Interviewer: One side chain stands out in this site: a glutamate, an acid in a patch made mostly of greasy residues, glycines and prolines. The target around it is the ribonuclease VapC from a Gemmatimonadota bacterium, the toxin half of a toxin-antitoxin pair. Here are the sequences we start from.
Target, VapC: MTMVDEILFADTNVFLAATDRSRKHHAEARELLQAAGGGKAVLAVSGQIIREYLVVATRPVEVNGLGLAVEDALKNIDVFTRPPFLFCEESERVSRRLRDLVQTHRLTGKRVHDGNIVATMLAEGIDRLITENAGDFASFKEIEAIGLAFMRL
Starting binder, a 93-residue minibinder: MKELIEELKKLYDEGIDDVLEFLNEFIKILEKYKKKYDPLEKKAVNIVIKETKGVIKKGLPLKKARIYAKIFIQFLEYFAEHGDIVLNFDDNQ

Predicted complex (target, then binder):
Amino acid sequence: MTMVDEILFADTNVFLAATDRSRKHHAEARELLQAAGGGKAVLAVSGQIIREYLVVATRPVEVNGLGLAVEDALKNIDVFTRPPFLFCEESERVSRRLRDLVQTHRLTGKRVHDGNIVATMLAEGIDRLITENAGDFASFKEIEAIGLAFMRL
Amino acid sequence: MKELIEELKKLYDEGIDDVLEFLNEFIKILEKYKKKYDPLEKKAVNIVIKETKGVIKKGLPLKKARIYAKIFIQFLEYFAEHGDIVLNFDDNQ
Repeated sequence: MTMVDEILFADTNVFLAATDRSRKHHAEARELLQAAGGGKAVLAVSGQIIREYLVVATRPVEVNGLGLAVEDALKNIDVFTRPPFLFCEESERVSRRLRDLVQTHRLTGKRVHDGNIVATMLAEGIDRLITENAGDFASFKEIEAIGLAFMRL
Repeated sequence: MKELIEELKKLYDEGIDDVLEFLNEFIKILEKYKKKYDPLEKKAVNIVIKETKGVIKKGLPLKKARIYAKIFIQFLEYFAEHGDIVLNFDDNQ
């Protein structure tokens, strides 16, 4: 049995990178998902991540989507949302934490979605995020954001 | 196995602040229910017992131990719904 000390919340772009061979960090994303599926790391996801993934995965390639058929996108979600992945619920407690973060960080527009990721993490007690764009989360001092390029398993 | 899952969730929600007390109670509940289960159910429960003992052995702090406990509960929920054992840390089938 391998019990890893690495518990990470996974941003949507990690799953997109693992799906799309043309993504810069495709190999790193696939390695991470394989490690999580084999129980060498814990990856957490939420309903927000699933919805965001489905939107981009089924969007046409000409408008920056992956162009997947609905059936294929859903098959990928089945893998990402079953054990040993941790599913984090979007509870009322997450909503209250989001409201606090909006106030504290003065979040506006699309930044509220990033705030909801952080709120979900805090409600679950997870303080590390893996993402393609760690800089997007730099202002959230409540967590540590780790770029895919810098991940070590 | 619905009753096992409900009792584990109740224990989780009690918010026990001592990690060993929490995990030992978690194991105690698992051992209690295992006695009346069929071989496949026993296999699923034994996996969780082994993993919970691993969390104890590694000395993880309460916060991380609670995350693993939630994963173990979600594993049992998946098993109860599908009849499949999906938790394959180092023992791929």

Designer: That glutamate is Glu124 of the target. In the starting model, the binder's Lys70 forms a salt bridge with it. Nearby, binder helix 4 runs along target residues Ile7, Val42 and Leu86, and a binder loop meets Pro83 and Pro84. Everything we discuss, structures and effects alike, is a model's prediction: plausible, but not tested by experiment.

Interviewer: The first trial is G54Q/V55I, on binder helix 3. Neither Gly54 nor Val55 has a lasting target contact. Is G54Q/V55I expected to be affinity-enhancing or affinity-reducing?

Designer: Expected to be neither, so the starting design remains the current lead. Gln54 still finds no steady partner, and Ile55 only grazes the target's Met3. Isoleucine is just slightly larger than valine, which probably adds too little to matter.

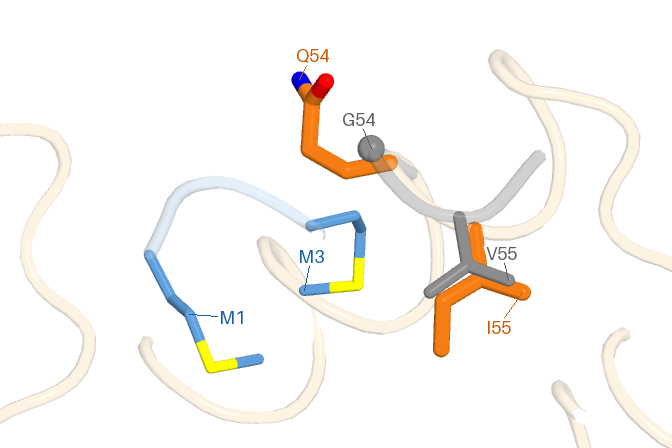
G54Q and V55I near target residues Met1 and Met3, with the old side chains in gray, the new ones in orange and the target's residues in blue. Throughout, dashed lines are the polar contacts of just the one model drawn; the text goes by what most predictions agree on, which may be fewer bonds.

Interviewer: Now V55I alone, at the same helix 3 position, where Val55 makes no steady contact. Is predicted binding gained or reduced?

Designer: Neither; it's predicted to be unchanged, and the lead stays. Ile55 makes no steady contact either. A salt bridge does appear between the binder's Lys63 and the target's Asp127, but it brings no predicted gain, and the contacts don't say why.

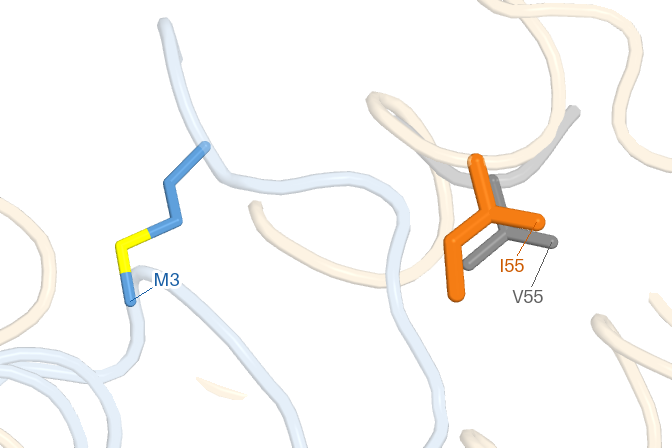
V55I beside the target's Met3.

Interviewer: Next is V86F, in the binder's C-terminal loop. Val86 rests against the target's Pro83. Does the V86F variant hold on to the target more tightly?

Designer: Seemingly not; its predicted grip stays similar, and the lead is kept. Phe86 merely brushes Arg82, and neighboring Leu87 loses its contact with Pro84. The larger ring evidently finds no better surface here, though the lost contacts alone would suggest a worse result than a tie.

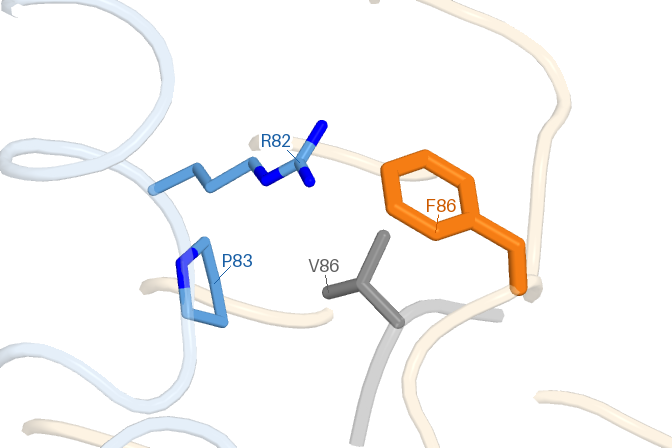
V86F near target residues Arg82 and Pro83.

Interviewer: K58D reverses a charge near the end of helix 3, where Lys58 lightly touches the target's Val4. Does it give this binder better predicted affinity than the current lead has?

Designer: No, about equal affinity is predicted, so Lys58 stays. Asp58 has no steady contact. The old touch was slight, so there was probably little to lose.

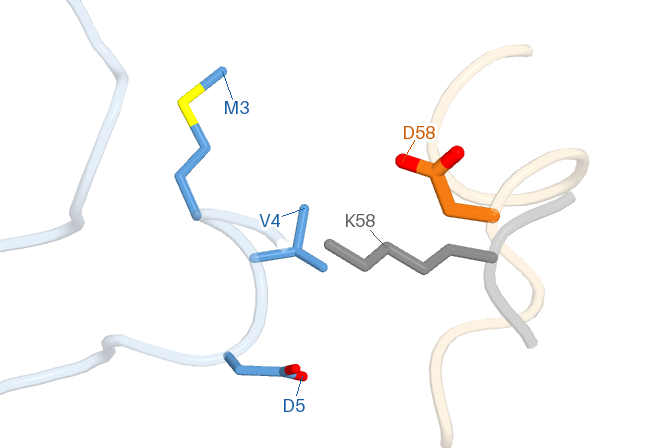
K58D near target residues Met3, Val4 and Asp5.

Interviewer: Then K63R/K70I, both on helix 4. Lys63 lies against the target's Gly125, while Lys70 covers Leu86 and Glu124 and forms that salt bridge with Glu124. Claim: this variant and the current lead bind the target about equally. True or false?

Designer: False; the variant is predicted to bind worse, and it is dropped. Arg63 keeps Gly125 and adds an H-bond to its backbone. Ile70 keeps Leu86 but can't pair with Glu124's charge, a likely cost. Still, the whole pose shifts, Leu87 loses Pro84, and the two substitutions aren't separated.

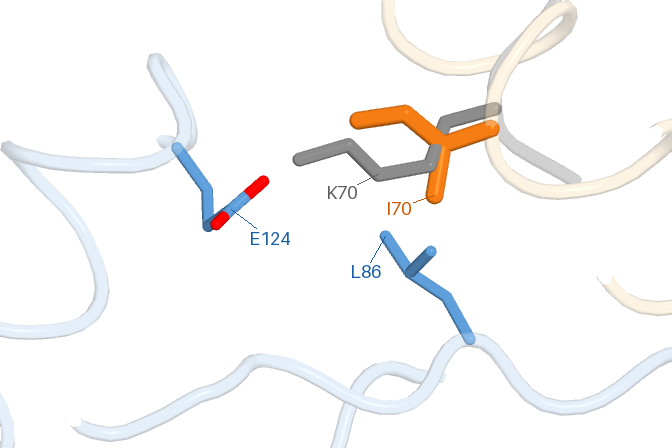
K70I near target residues Leu86 and Glu124.

Interviewer: The next trial is E51A/K70E/F75L/N88L. Glu51, on helix 3, has no steady contact. On helix 4, Lys70 has the contacts you just described and Phe75 skims Pro83. In the loop, Asn88 skims Gly38. Had the designers chosen this set, would the binder be expected to hold on more firmly?

Designer: No, about as firmly as before, by prediction; the lead is unchanged. Glu70 still covers Leu86 but now sits near Glu124 with the same charge, which should be unfavorable. Leu75 rests firmly on Pro83, Leu88 grazes Gly38 and Gly39, and Lys58 gains a salt bridge with Asp5, while Leu87 loses Pro84. Gains may be offsetting losses, but the trial can't show which.

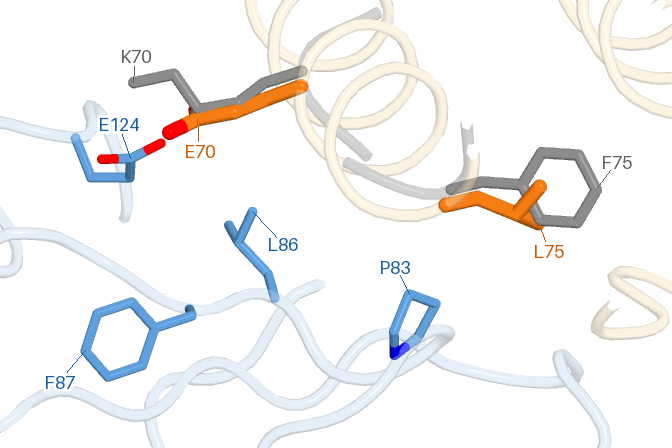
K70E and F75L near target residues Pro83, Leu86, Phe87 and Glu124.

Interviewer: Now I67Y/Y78L/L87I/F89N. On helix 4, Ile67 meets the target's Ile7, and Tyr78 meets Arg82 and Pro83. In the loop, Leu87 meets Pro84, and Phe89 glances off Gly38 and Gly39. Is this expected to be affinity-enhancing or affinity-reducing?

Designer: Expected to be reducing, and by a large margin, so none of it is carried forward. The model can't place this variant reliably on the target, so there are no new contacts to interpret. Two aromatic rings are lost, at 78 and 89, which may contribute, but no single substitution can be blamed.

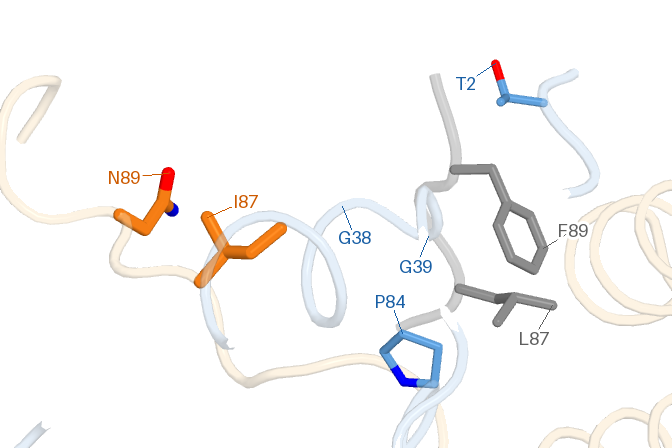
L87I and F89N near target residues Thr2, Gly38, Gly39 and Pro84, with the variant laid onto the earlier design's pose.

Interviewer: I67L/Y68H/I71V/Q74R stays entirely on helix 4. Ile67 touches Ile7; Tyr68 H-bonds to the backbone of Val4 and covers Val42; Ile71 covers Val42 and Leu86; Gln74 H-bonds to the backbone of Phe87. Is predicted binding gained or reduced?

Designer: Reduced, by prediction, and the starting design still leads. Again the variant has no dependable placement, so its contacts can't be read. The set alters four neighboring contact residues at once, and the cause can't be narrowed further.

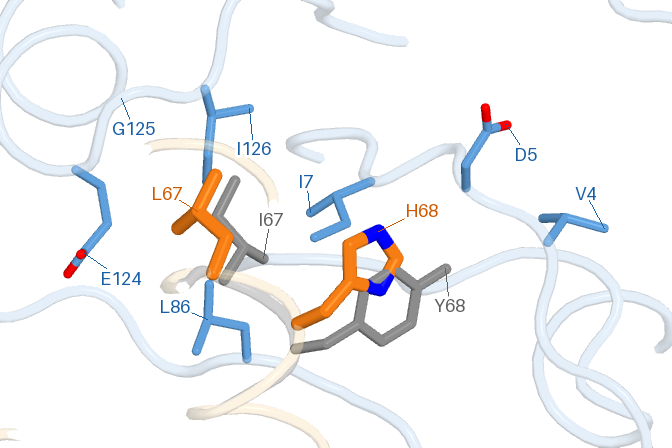
I67L and Y68H near target residues Val4, Asp5, Ile7, Leu86, Glu124, Gly125 and Ile126.

Interviewer: Back to helix 3 with E51L/G54Q. Neither Glu51 nor Gly54 has a steady contact. Does this variant hold on to the target more tightly?

Designer: Seemingly yes: it is predicted to bind better and becomes the current lead, carrying both substitutions. Leu51 now lies against the target's Met1 and Met3, and Gln54 grazes both. Val55 and Phe72 also reach Met3, and Tyr68 reaches Met1. A greasy leucine plausibly suits methionines better than a charged glutamate does, though E51L isn't tested alone.

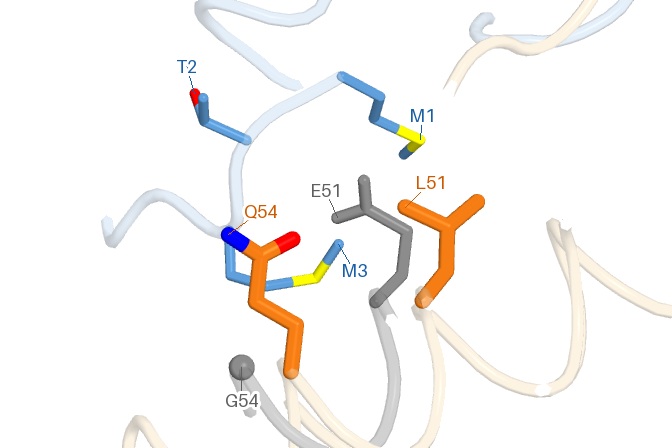
E51L and G54Q near target residues Met1, Thr2 and Met3.

Interviewer: On that lead, Y68L changes one helix 4 residue. Tyr68 now covers Met1, Met3 and Val42 and H-bonds to the backbone of Val4. Does Y68L give better predicted affinity than the current lead has?

Designer: No, poorer affinity is predicted, and Tyr68 stays. Leu68 touches only Val4. Elsewhere, Leu51 loses Met1, Phe72 loses Met3 and Lys64 loses a salt bridge with Asp5, while Phe89 gains Gly39. Leucine has no hydroxyl, so it can't replace the H-bond. With a single substitution, the predicted drop belongs to this change.

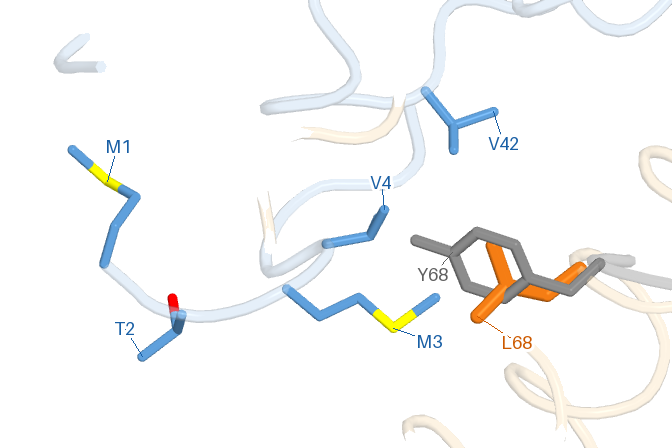
Y68L near target residues Met1, Thr2, Met3, Val4 and Val42.

Interviewer: Y68F/F75L/Y78W/V86F revisits that tyrosine. Besides Tyr68's contacts, Phe75 and Val86 each rest on Pro83, and Tyr78 on Arg82 and Pro83. Claim: the variant and the current lead bind about equally. True or false?

Designer: False; the variant is predicted to bind far worse, and the lead stands. Phe68 keeps Met3 and Val42 but loses Met1 and the H-bond. Leu75 and Trp78 keep their partners, and Phe86 just skims Pro83 and Pro84. Phe89 gains Pro84, while Phe72 loses Met3 and Leu87 loses Pro84. The missing hydroxyl at 68 may contribute, but the four changes come together.

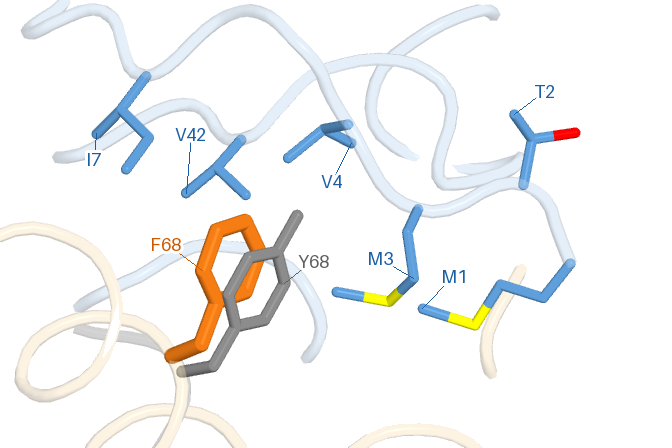
Y68F near target residues Met1, Thr2, Met3, Val4, Ile7 and Val42.

Interviewer: D90Q is in the C-terminal loop, where Asp90 lightly touches Met1. Had the designers chosen it, would the binder be expected to hold on more firmly?

Designer: No, less firmly, by prediction, so Asp90 is retained. Gln90 touches Met1 just as lightly, while Leu51 loses Met1. Glutamine is polar but uncharged, so the lost negative charge may matter; the contacts don't settle it.

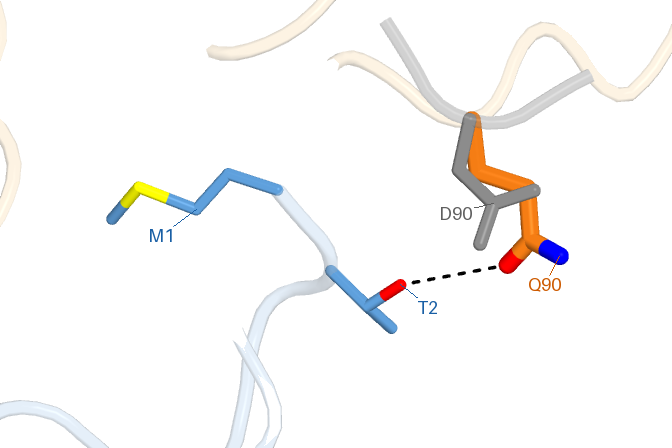
D90Q near target residues Met1 and Thr2.

Interviewer: Next, K58E/L60P/L87P/N88A. On helix 3, Lys58 lies on Met3. In the loop that follows, Leu60 grazes Met3 and Asp5. In the C-terminal loop, Leu87 covers Met1, Pro83 and Pro84, and Asn88's side chain H-bonds to the backbone of Met1. Is this expected to be affinity-enhancing or affinity-reducing?

Designer: Expected to be enhancing; all four substitutions join the current lead. Glu58 and Pro60 both rest on Met3. Pro87 has no steady contact, but Ala88 makes a backbone-to-backbone H-bond with Met1 and sits against Gly38 and Pro84. Phe89 gains Pro83 and Pro84, and Lys64's H-bond moves from the backbone of Asp5 to that of Val4. Leu51 gives up both methionines. Alanine's small size may help it fit there, but the gain belongs to the set.

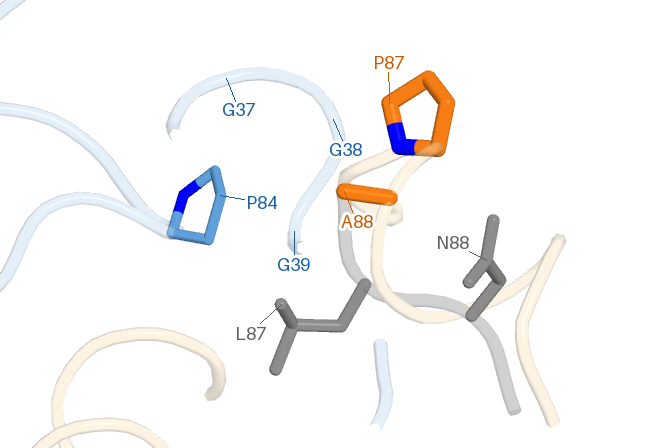
L87P and N88A near target residues Gly37, Gly38, Gly39 and Pro84, with the old binder laid onto the new pose.

Interviewer: V86P returns to the loop position where Val86 rests on Pro83. Is predicted binding gained or reduced?

Designer: Gained, by prediction, and Pro86 enters the current lead. Yet Pro86 only skims Pro83, so contacts don't explain the improvement. Proline is rigid, and a steadier loop is one possible reason.

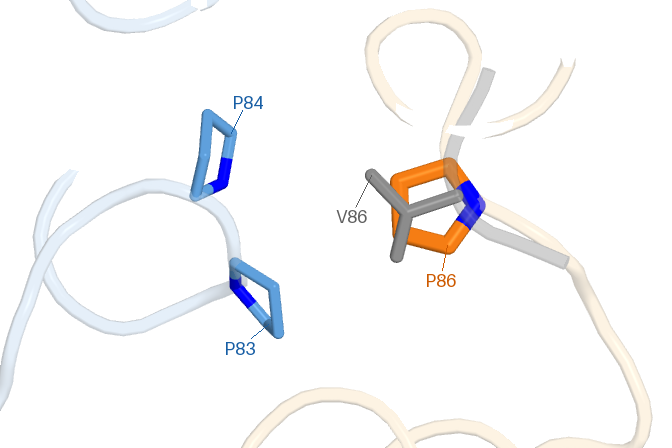
V86P near target residues Pro83 and Pro84.

Interviewer: And P60G/Y68V/K70R/I71L? Pro60 rests on Met3. Tyr68 and Lys70 have the contacts already described, and Ile71 covers Met1, Val42 and Leu86. Does this variant hold on to the target more tightly?

Designer: Seemingly not; its predicted grip loosens, and the lead keeps its residues. Gly60 touches nothing steadily, and Val68 just grazes Met3 and Val4. Arg70 keeps the Glu124 salt bridge and adds an H-bond to the backbone of Phe87. Leu71 touches Met1 and Pro84. Lys64 loses Met3, and Gln74 loses its packing against Phe87. Valine, like leucine, lacks tyrosine's hydroxyl, a likely part of the loss, though not an isolated one.

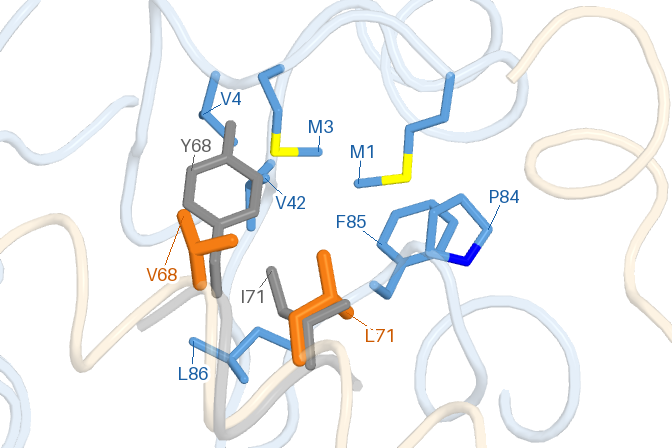
Y68V and I71L near target residues Met1, Met3, Val4, Val42, Pro84, Phe85 and Leu86.

Interviewer: So which design finishes as the best?

Designer: The V86P design, which carries E51L/G54Q/K58E/L60P/V86P/L87P/N88A. It is predicted to bind far better than the starting binder.
Final binder: MKELIEELKKLYDEGIDDVLEFLNEFIKILEKYKKKYDPLEKKAVNIVIKLTKQVIKEGPPLKKARIYAKIFIQFLEYFAEHGDIPPAFDDNQ

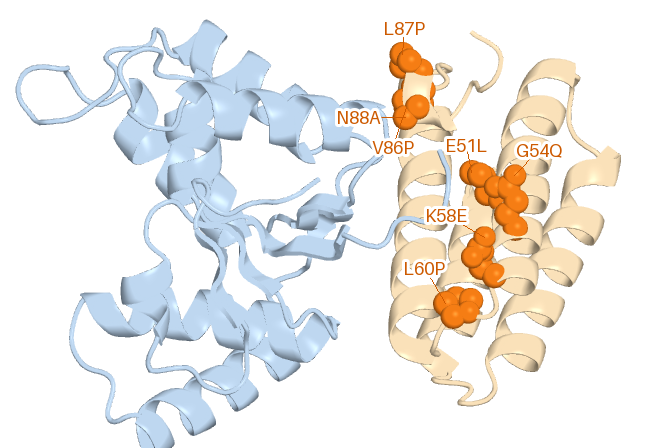
The whole final complex, with the target in pale blue, the binder in pale orange and the side chains that differ from the start as orange spheres.

Interviewer: What does this target want from a binder?

Designer: The predictions favor a helix with tyrosine at 68, the best-supported lesson: leucine alone weakens predicted binding, and histidine, phenylalanine and valine all appear in losing sets. At 70, a positive charge suits Glu124. Arginine keeps that salt bridge; isoleucine sits in a losing set, but glutamate sits in a set that ties, so the need isn't proven.

Interviewer: And the rest of the helix?

Designer: Isoleucines at 67 and 71 suit the greasy surface of Ile7, Val42 and Leu86, and Gln74 H-bonds to the backbone of Phe87. Their replacements appear only in losing sets, so keeping them is prudent rather than proven. At 78, an aromatic residue covers Arg82 and Pro83, but tryptophan's set also fails. Position 75 looks more flexible, since leucine also reaches Pro83.

Interviewer: What about the edges?

Designer: Near Met1 and Met3, the predictions favor leucine at 51 and proline at 60, each credited only as part of a set. Position 58 tolerates either charge. In the C-terminal loop, they favor proline at 86, where phenylalanine brings no gain, along with small Ala88, aromatic Phe89 and acidic Asp90. What to avoid, above all, is giving up Tyr68's hydroxyl, or changing several helix 4 contacts at once.